Shaping a minibinder for a winged helix DNA-binding protein

A lone cysteine sits in the helical part of this binding site, among mostly small or nonpolar side chains, while a nearby loop carries an aspartate and a pair of arginines. The target is a winged helix DNA-binding protein from an uncultured Novosphingobium sp., and the sequence shown may be just one domain of it.

Target: MIADERARELLRAAFDLFSDEPLIDPVETASSPSRPRDRIDFAEKLYNLRSARAETFGHDLFGEPAWDILLDLFIQKGRGRRVSVTSACIASNVPATTALRWISILGDRGLIEKRNDPEDKRRTFLEISERGLREMTHFLTNLSSSRESDNGRP

Starting binder: SFEEEFKNIRERFKGDPELQKRIERVYKVYLEEFKDDESEEAKEFQELMLNELLADAEDYQREKEAQ

A model of the two together, with the target as the first chain:
């Protein structure tokens, strides 16, 4: 709830952690997700499409909570936001207890990290890990490249 | 334990209407999702919610007083 409005503000103010991550020449194209802001926008479209699918057909038919959590954390990191564990669970589109289990699994896999607030240990934040950030960036960039080059389209 | 701790938070910040709105929204989440859930994950989430609420309420009050 509050996270949604703050996420939008942070998106506007998010500084591009990947401003110098050109898998492609910086003047490539405005539609390519090789630019960090375009990757974040693309990830948000993927997230929204999945939510719309669940609203249309019922979320009981589709269960990818780990993916939803990863997408959300990637988007929020790119927008300069920290996400509390409770906020991530609420935003995950599954019961919060199910989200907690997937957060533990993702952490064990080294894709996300929990960090206590050093100024107030009662707060715990989630962040996509450095490895998770690299893997997600690589995945999103390759997905765009596969549309433009032969990469084994099904 | 959630109910008891929540009552203490509600009472501690009862003089601030904006905090009370946020406090009551947290309670609504508890009622809707966790009140009848005895799983360890639900208990863990309840503790996370209370700890975060208390930290946020204290920060809000501190920031308001510093204005």
């Amino acid at each position: 709830m509050i996270a949604d409005e703050r996420a939008r503000e942070l998106l506007r103010a998010a500084f591009d952690l990947f401003s110098d991550e050109p898998l492609i020449d910086p003047v490539e194209t405005a539609s390519s997700p090789s630019r960090p802001r375009d990757r974040i926008d693309f990830a948000e479209k993927l997230y929204n499409l999945r939510s719309a699918r669940a609203e249309t057909f019922g979320h009981d038919l589709f269960g990818e909570p780990a993916w939803d959590i990863l997408l959300d954390l990637f988007i929020q990191k790119g927008r300069g936001r920290r996400v509390s564990v409770t906020s991530a669970c609420i935003a995950s589109n599954v019961p919060a207890t199910t989200a907690l289990r997937w957060i533990s699994i993702l952490g064990d896999r080294g894709l996300i990290e929990k960090r206590n607030d050093p100024e107030d240990k009662r707060r715990t934040f989630l962040e996509i890990s450095e490895r998770g950030l690299r893997e997600m960036t690589h995945f999103l960039t390759n997905l765009s490249s596969s549309r433009e080059s032969d990469n084994g389209r099904p | 334990s959630f109910e008891e701790e929540f009552k203490n938070i509600r009472e501690r910040f009862k003089g601030d209407p904006e905090l009370q709105k946020r406090i009551e929204r947290v309670y609504k989440v508890y009622l809707e999702e966790f009140k009848d859930d005895e799983s360890e994950e639900a208990k863990e989430f309840q503790e996370l919610m209370l700890n975060e609420l208390l930290a946020d309420a204290e920060d809000y009050q501190r920031e308001k007083e510093a204005q």

All structures and effects described here are computational predictions about the interface, not measurements. The binder has 67 residues, so every higher residue number belongs to the target. At the start, the binder meets the target mainly through its third helix. Each mutant is built on and compared with the incumbent, the best design so far, and its substitutions are carried forward only if it takes over that role.

What happens when E41M and E52P are made together in the third helix?

Prediction: Affinity decreases, and the mutant has no reliable placement on the target. In the incumbent, E41 forms a salt bridge with target R101, and E52 hydrogen-bonds to target S84 and T86. Neither replacement can reproduce those bonds, and proline tends to disrupt helices, but the two effects cannot be separated.

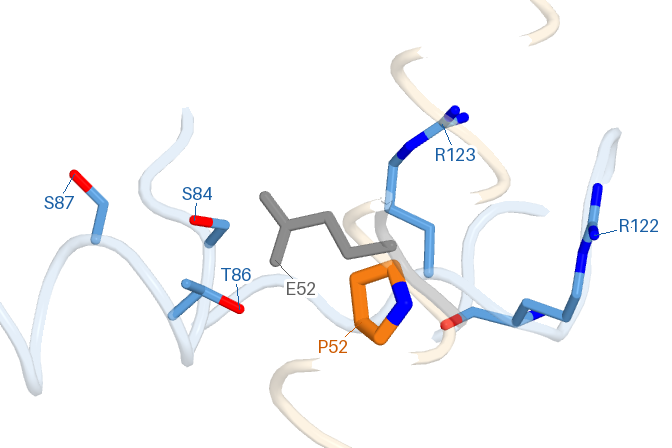
E52P near target S84, T86 and S87, with the old side chain gray, the new one orange and target residues blue. These views use one predicted model apiece and draw its polar contacts as dashes; the discussion ignores those that don't recur across predictions.

How does the binder fare with N51Y, A55V and D56S?

Prediction: Affinity is far lower, with no dependable bound structure. The original residues face the target's arginine loop: N51 rests on R122, A55 on R122 and R123, and D56 pairs with R123. Added bulk or the missing charge could be responsible.

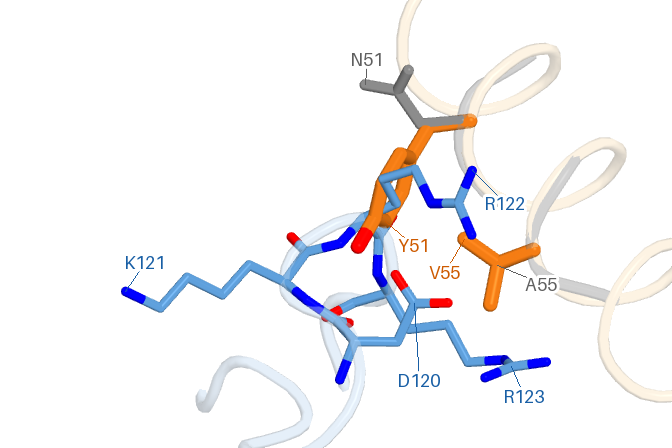
N51Y and A55V, overlaid on the earlier pose, beside target D120, R122 and R123.

What does E41Y do on its own?

Prediction: Affinity is essentially unchanged, so the starting design stays. Tyrosine gives up the salt bridge to target R101 but still lies against T97 and R101, and also reaches L100. Packing can apparently stand in for charge here.

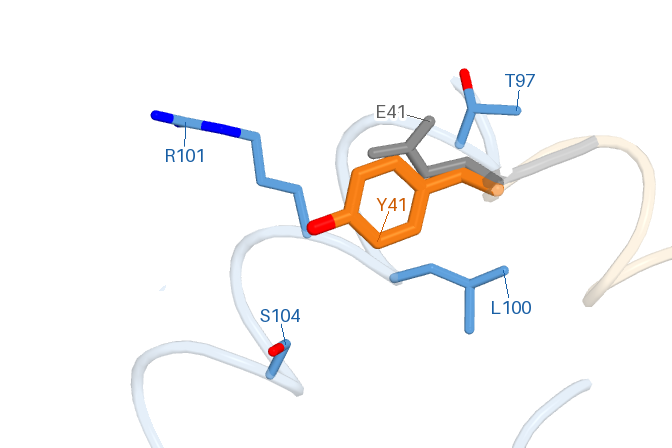
E41Y with target T97, L100 and R101, the old binder overlaid on the new pose.

What follows from pairing S39L, in a binder loop, with E58N?

Prediction: Affinity holds about level, and neither is kept. L39 only grazes target R101. N58 loses the salt bridge to R122, but also removes a negative charge near D120, while binder N51 gains a hydrogen bond to R122. These changes may offset one another.

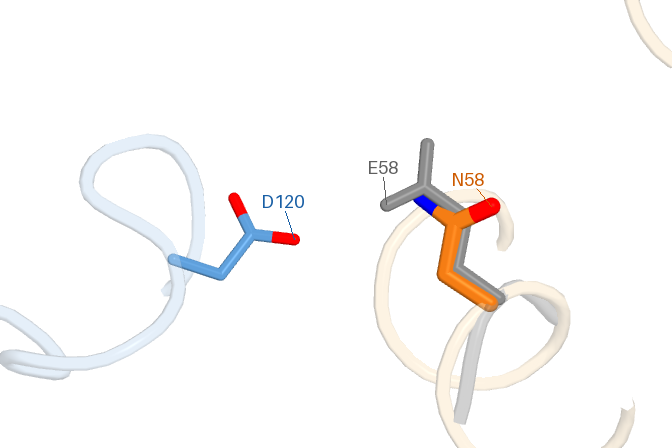
E58N beside target D120, the old binder overlaid on the new pose.

What is the effect of F45L, midway along the third helix?

Prediction: Affinity increases, and this mutant becomes the incumbent. Phenylalanine lies against target T86, C89, A96 and L100. Leucine keeps C89, A96 and L100 and trades T86 for T97. A smaller, more flexible nonpolar side chain seems to fit this patch better than a rigid ring.

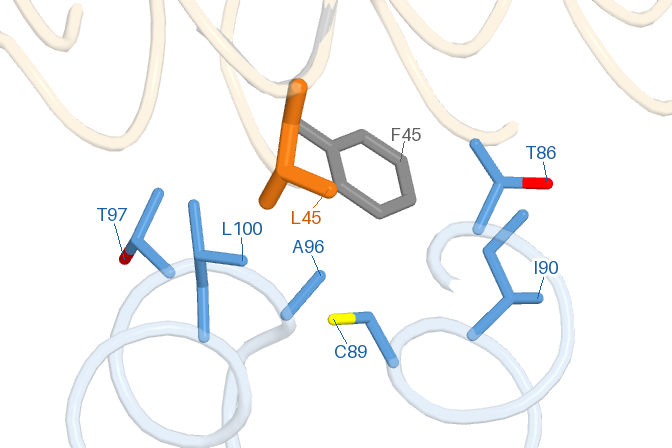
F45L among target T86, C89, A96, T97 and L100.

How does A55G compare?

Prediction: Removing one methyl group greatly diminishes binding. Glycine retains the backbone hydrogen bond to target R123 but loses alanine's packing against R122 and R123. Farther away, binder V29 leaves I90 and L45 leaves C89. The methyl probably helps seat the helix, which glycine may also make floppier.

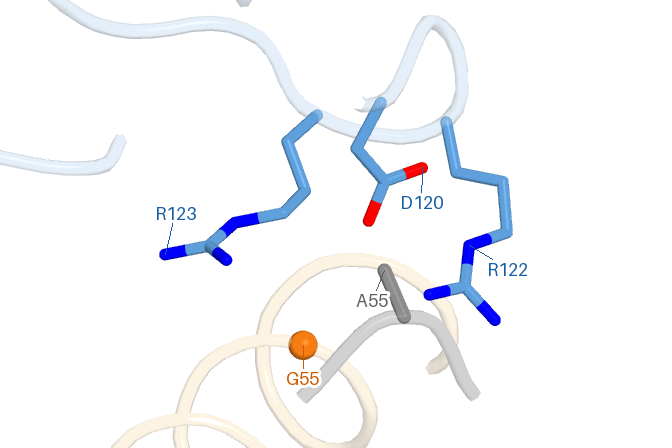
A55G beside target D120, R122 and R123.

What about F34Y, in the second helix, together with E58Q?

Prediction: Affinity falls steeply, and no trustworthy pose emerges. Binder F34 starts out against target A96 and T97, where an added hydroxyl might be awkward. Glutamine cannot keep the E58 salt bridge to R122, although the mutant containing E58N tolerated that loss. The cause remains uncertain.

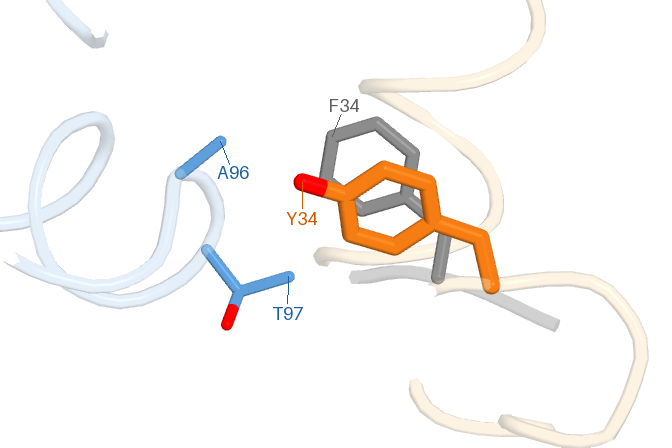
F34Y near target A96 and T97.

Where do L45S, E52G and D56E lead?

Prediction: Affinity is lower, and the binder shifts position. Serine merely brushes target L100, abandoning leucine's nonpolar patch. Glycine loses the hydrogen bonds to S84 and T86, while E56 bonds to S84 instead of pairing with R123. The stripped side chains plausibly cost more than the new contacts return.

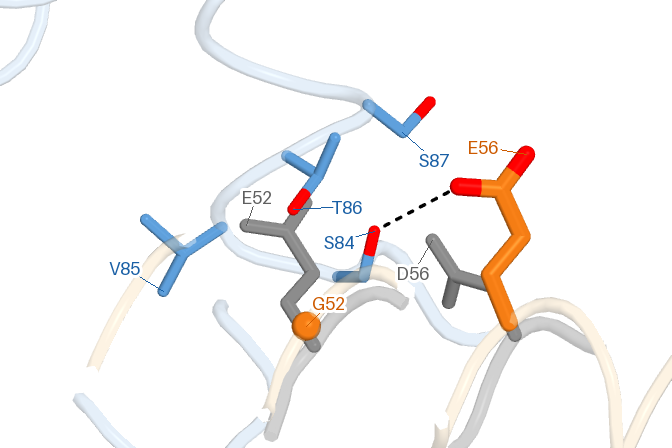
E52G and D56E near target S84, V85 and T86, the old binder overlaid on the new pose.

How do F34W and E52M perform together?

Prediction: They sharply diminish binding, leaving the complex without a credible arrangement. Tryptophan brings a larger ring to where F34 meets target A96 and T97. Methionine matches glutamate's reach but lacks the oxygens that bond to S84 and T86. Either could be the problem.

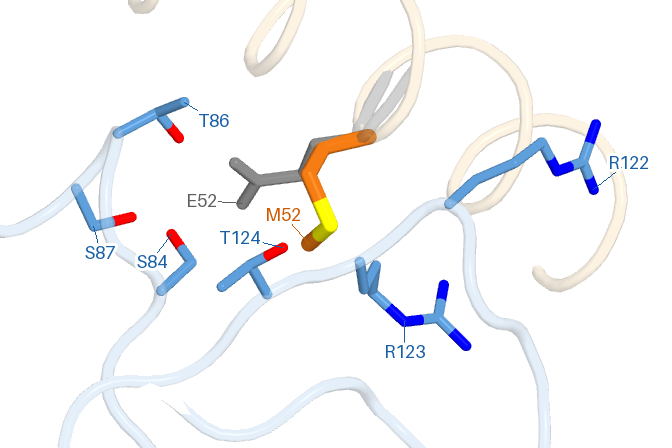
E52M, overlaid on the earlier pose, near target S84, T86 and R123.

What comes of the neighboring substitutions E44F and L45W?

Prediction: Affinity decreases. Binder E44 rests on target L100 and forms a salt bridge with K114, whereas F44 finds no lasting contact. W45 touches T86, A96 and L100 but misses C89 and T97, and binder E41 loses its packing on T97 and R101. The rings may be too bulky to let the helix settle.

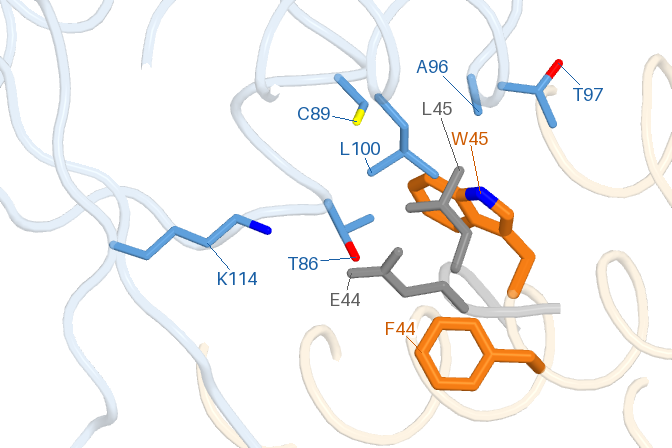
E44F and L45W with target T86, C89, A96, L100 and K114.

Does E5D, in the first helix, make a difference?

Prediction: Affinity barely moves, and the incumbent stands. Neither side chain makes sustained contact with the target, and the charge stays the same.

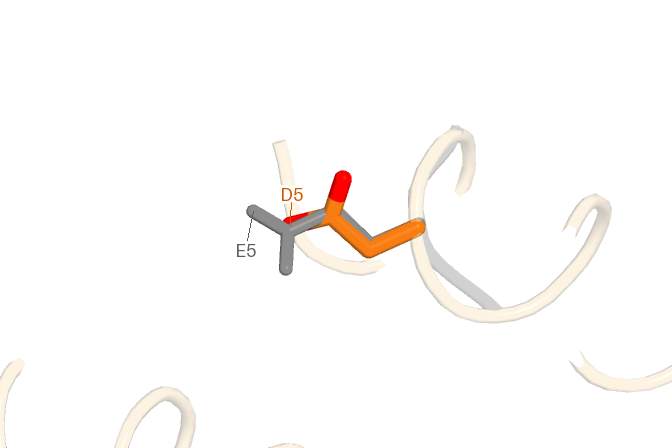
E5D, the old binder overlaid on the new pose, with no target residue close enough to draw.

What happens with E41A and D56E?

Prediction: Affinity is much lower. Alanine keeps only target T97, losing L100 and R101. E56 scarcely reaches R123, where aspartate made a salt bridge, and the binder E44 bridge to K114 also disappears. Position 41 may need a long side chain, or position 56 a short one, but this mutant cannot tell us which.

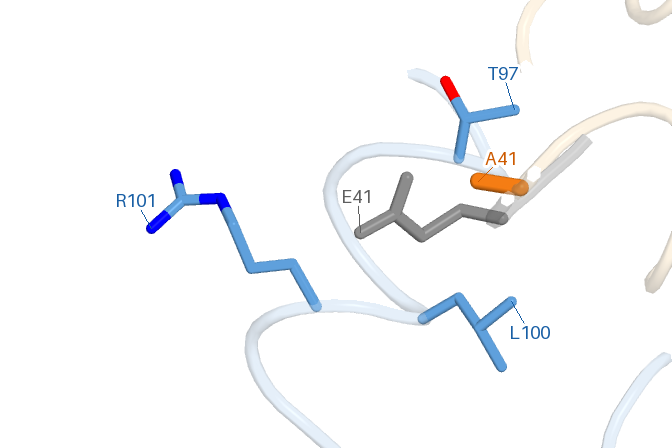
E41A near target T97, L100 and R101.

How does the combination of E33L, L54V and E58R turn out?

Prediction: Affinity drops heavily, and the docking is unresolved. Binder E33 only skims target P95 and A96, and L54 only skims R122, so those contacts explain little. Arginine at 58 replaces the partner of R122 with a like charge, a possible source of repulsion.

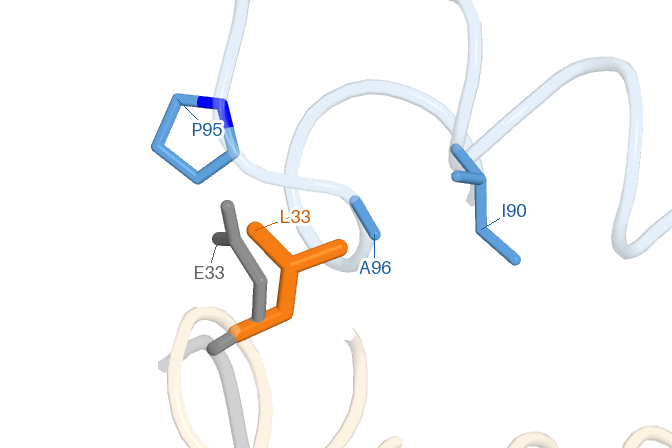
E33L, overlaid on the earlier pose, near target I90, P95 and A96.

What do V29I, A55P and E58D do?

Prediction: Together they strongly diminish binding, and no convincing complex forms. V29I adds bulk against target I90, and E58D shortens the partner of R122. Proline is a natural suspect, since it can kink the helix where A55 nestles against R122 and R123, but it is not tested alone.

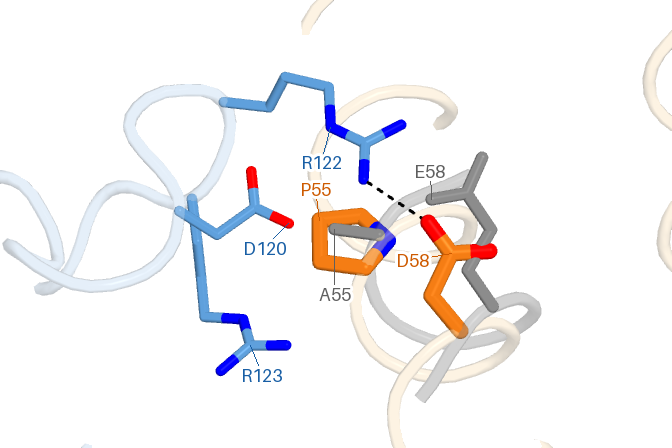
A55P and E58D beside target D120, R122 and R123.

What is the result of V26K, in the second helix?

Prediction: Affinity is about the same, so the incumbent remains. Valine has no regular contact with the target, and lysine just brushes T86. Binder D37 gains a hydrogen bond to T97, with no evident benefit.

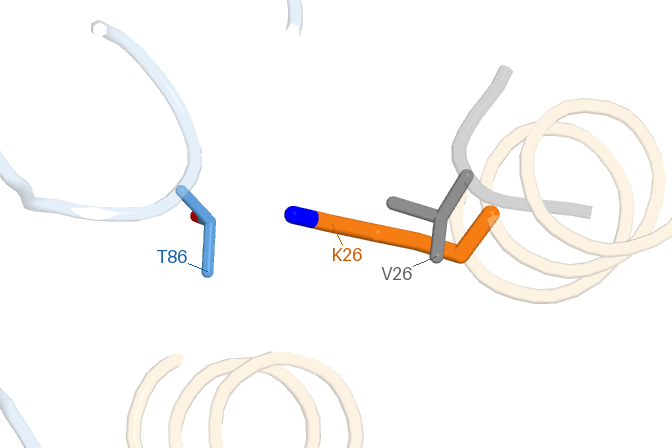
V26K near target T86.

And if V26K is joined by E33Q and D56N?

Prediction: The combination boosts binding and becomes the incumbent. K26 again just brushes target T86. Q33 hydrogen-bonds to the A96 backbone, where glutamate made only glancing contact, and N56 replaces the salt bridge to R123 with a hydrogen bond. Since V26K alone changes little, the amides probably contribute, perhaps by offering hydrogen bonds without the cost of burying charge.

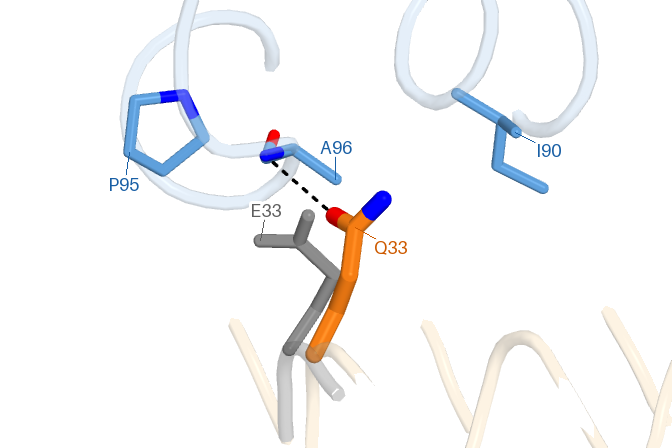
E33Q near target I90, P95 and A96.

How does the binder respond to V29A, D37Y and L45F?

Prediction: Affinity decreases markedly, and the pose moves. A29 loses valine's contact with target I90, and Y37 gives up a light touch on T97. F45 spreads across T86, C89, I90, A96 and L100. The result agrees with the earlier preference for leucine, though the other substitutions may share the blame.

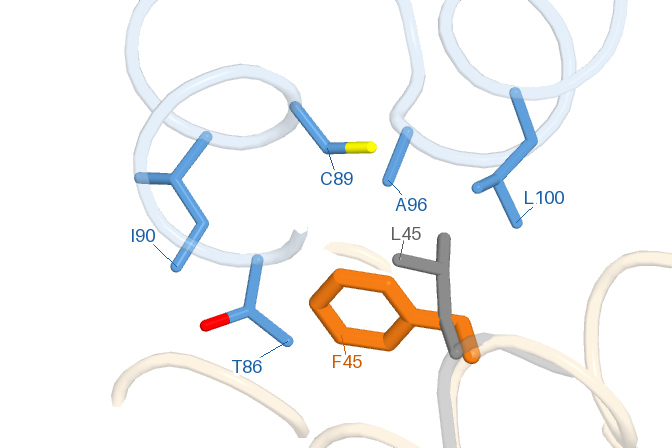
L45F among target T86, C89, I90, A96 and L100, the old binder overlaid on the new pose.

What changes with N8A and Y30L?

Prediction: Affinity is higher, making this the new incumbent. Position 8 stays clear of the target, while L30 settles against I90, a contact tyrosine does not make. Binder Q33 gains packing on P95 and D37 bonds to T97, although F34 leaves A96. The new nonpolar contact is the likelier explanation, but alanine could also help by stabilizing the first helix.

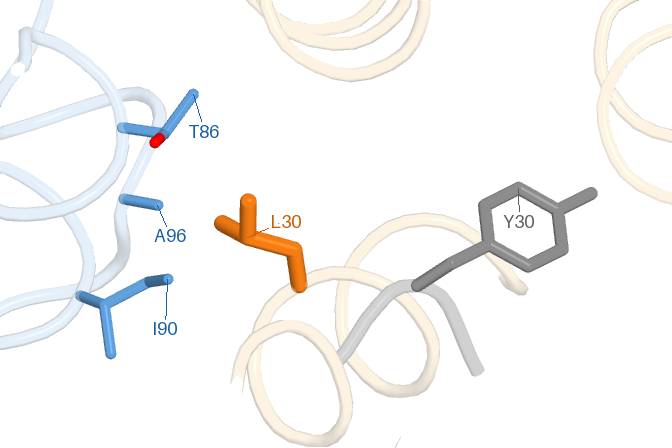
Y30L near target T86, I90 and A96.

What does the charge reversal E58K do?

Prediction: Affinity is far lower. Lysine exchanges the salt bridge with target R122 for one with D120, and the binder shifts, with L30 leaving I90 and Q33 leaving P95 and A96. A positive charge near the arginines may favor a placement that sacrifices these distant contacts.

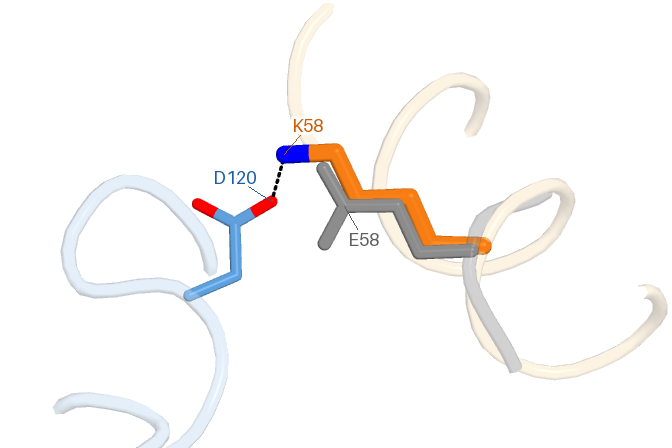
E58K beside target D120, the old binder overlaid on the new pose.

The best design overall carries N8A, V26K, Y30L, E33Q, F45L and D56N. Its predicted affinity is far higher than that of the starting binder, and its interface is modelled with confidence.

Final binder: SFEEEFKAIRERFKGDPELQKRIERKYKVLLEQFKDDESEEAKELQELMLNELLANAEDYQREKEAQ

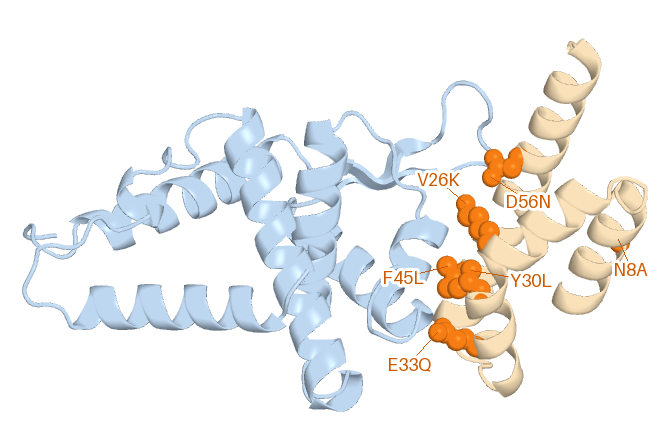
The final complex, with the target pale blue, the binder pale orange and side chains that differ from the start as orange spheres.

On the target's helical surface, the predictions favor medium-sized nonpolar side chains. Binder L45 sits by A96, L30 covers I90, and L48, never varied, rests on V85. Polar residues border them: K26 bonds to S87, Q33 to the A96 backbone and D37 to T97, while E44 pairs with K114 and E52 bonds to S84 and T86. Position 41, against T97, accepts glutamate or tyrosine.

At the arginine loop, the predictions favor alanine at binder position 55, surrounded by polar or acidic partners: N51 and E58 for R122, and N56 and D59 for R123. Not every salt bridge is needed, as asparagine is tolerated at 58 and belongs to an improved combination at 56.

The clearest things to avoid are glycine at 55 and lysine at 58, and leucine is preferred over phenylalanine at 45. With less certainty, because these changes come only in combinations, the predictions also argue against proline in the third helix, larger rings at 34, serine or tryptophan at 45, glutamate at 56, and losing the hydrogen-bonding side chain at 52.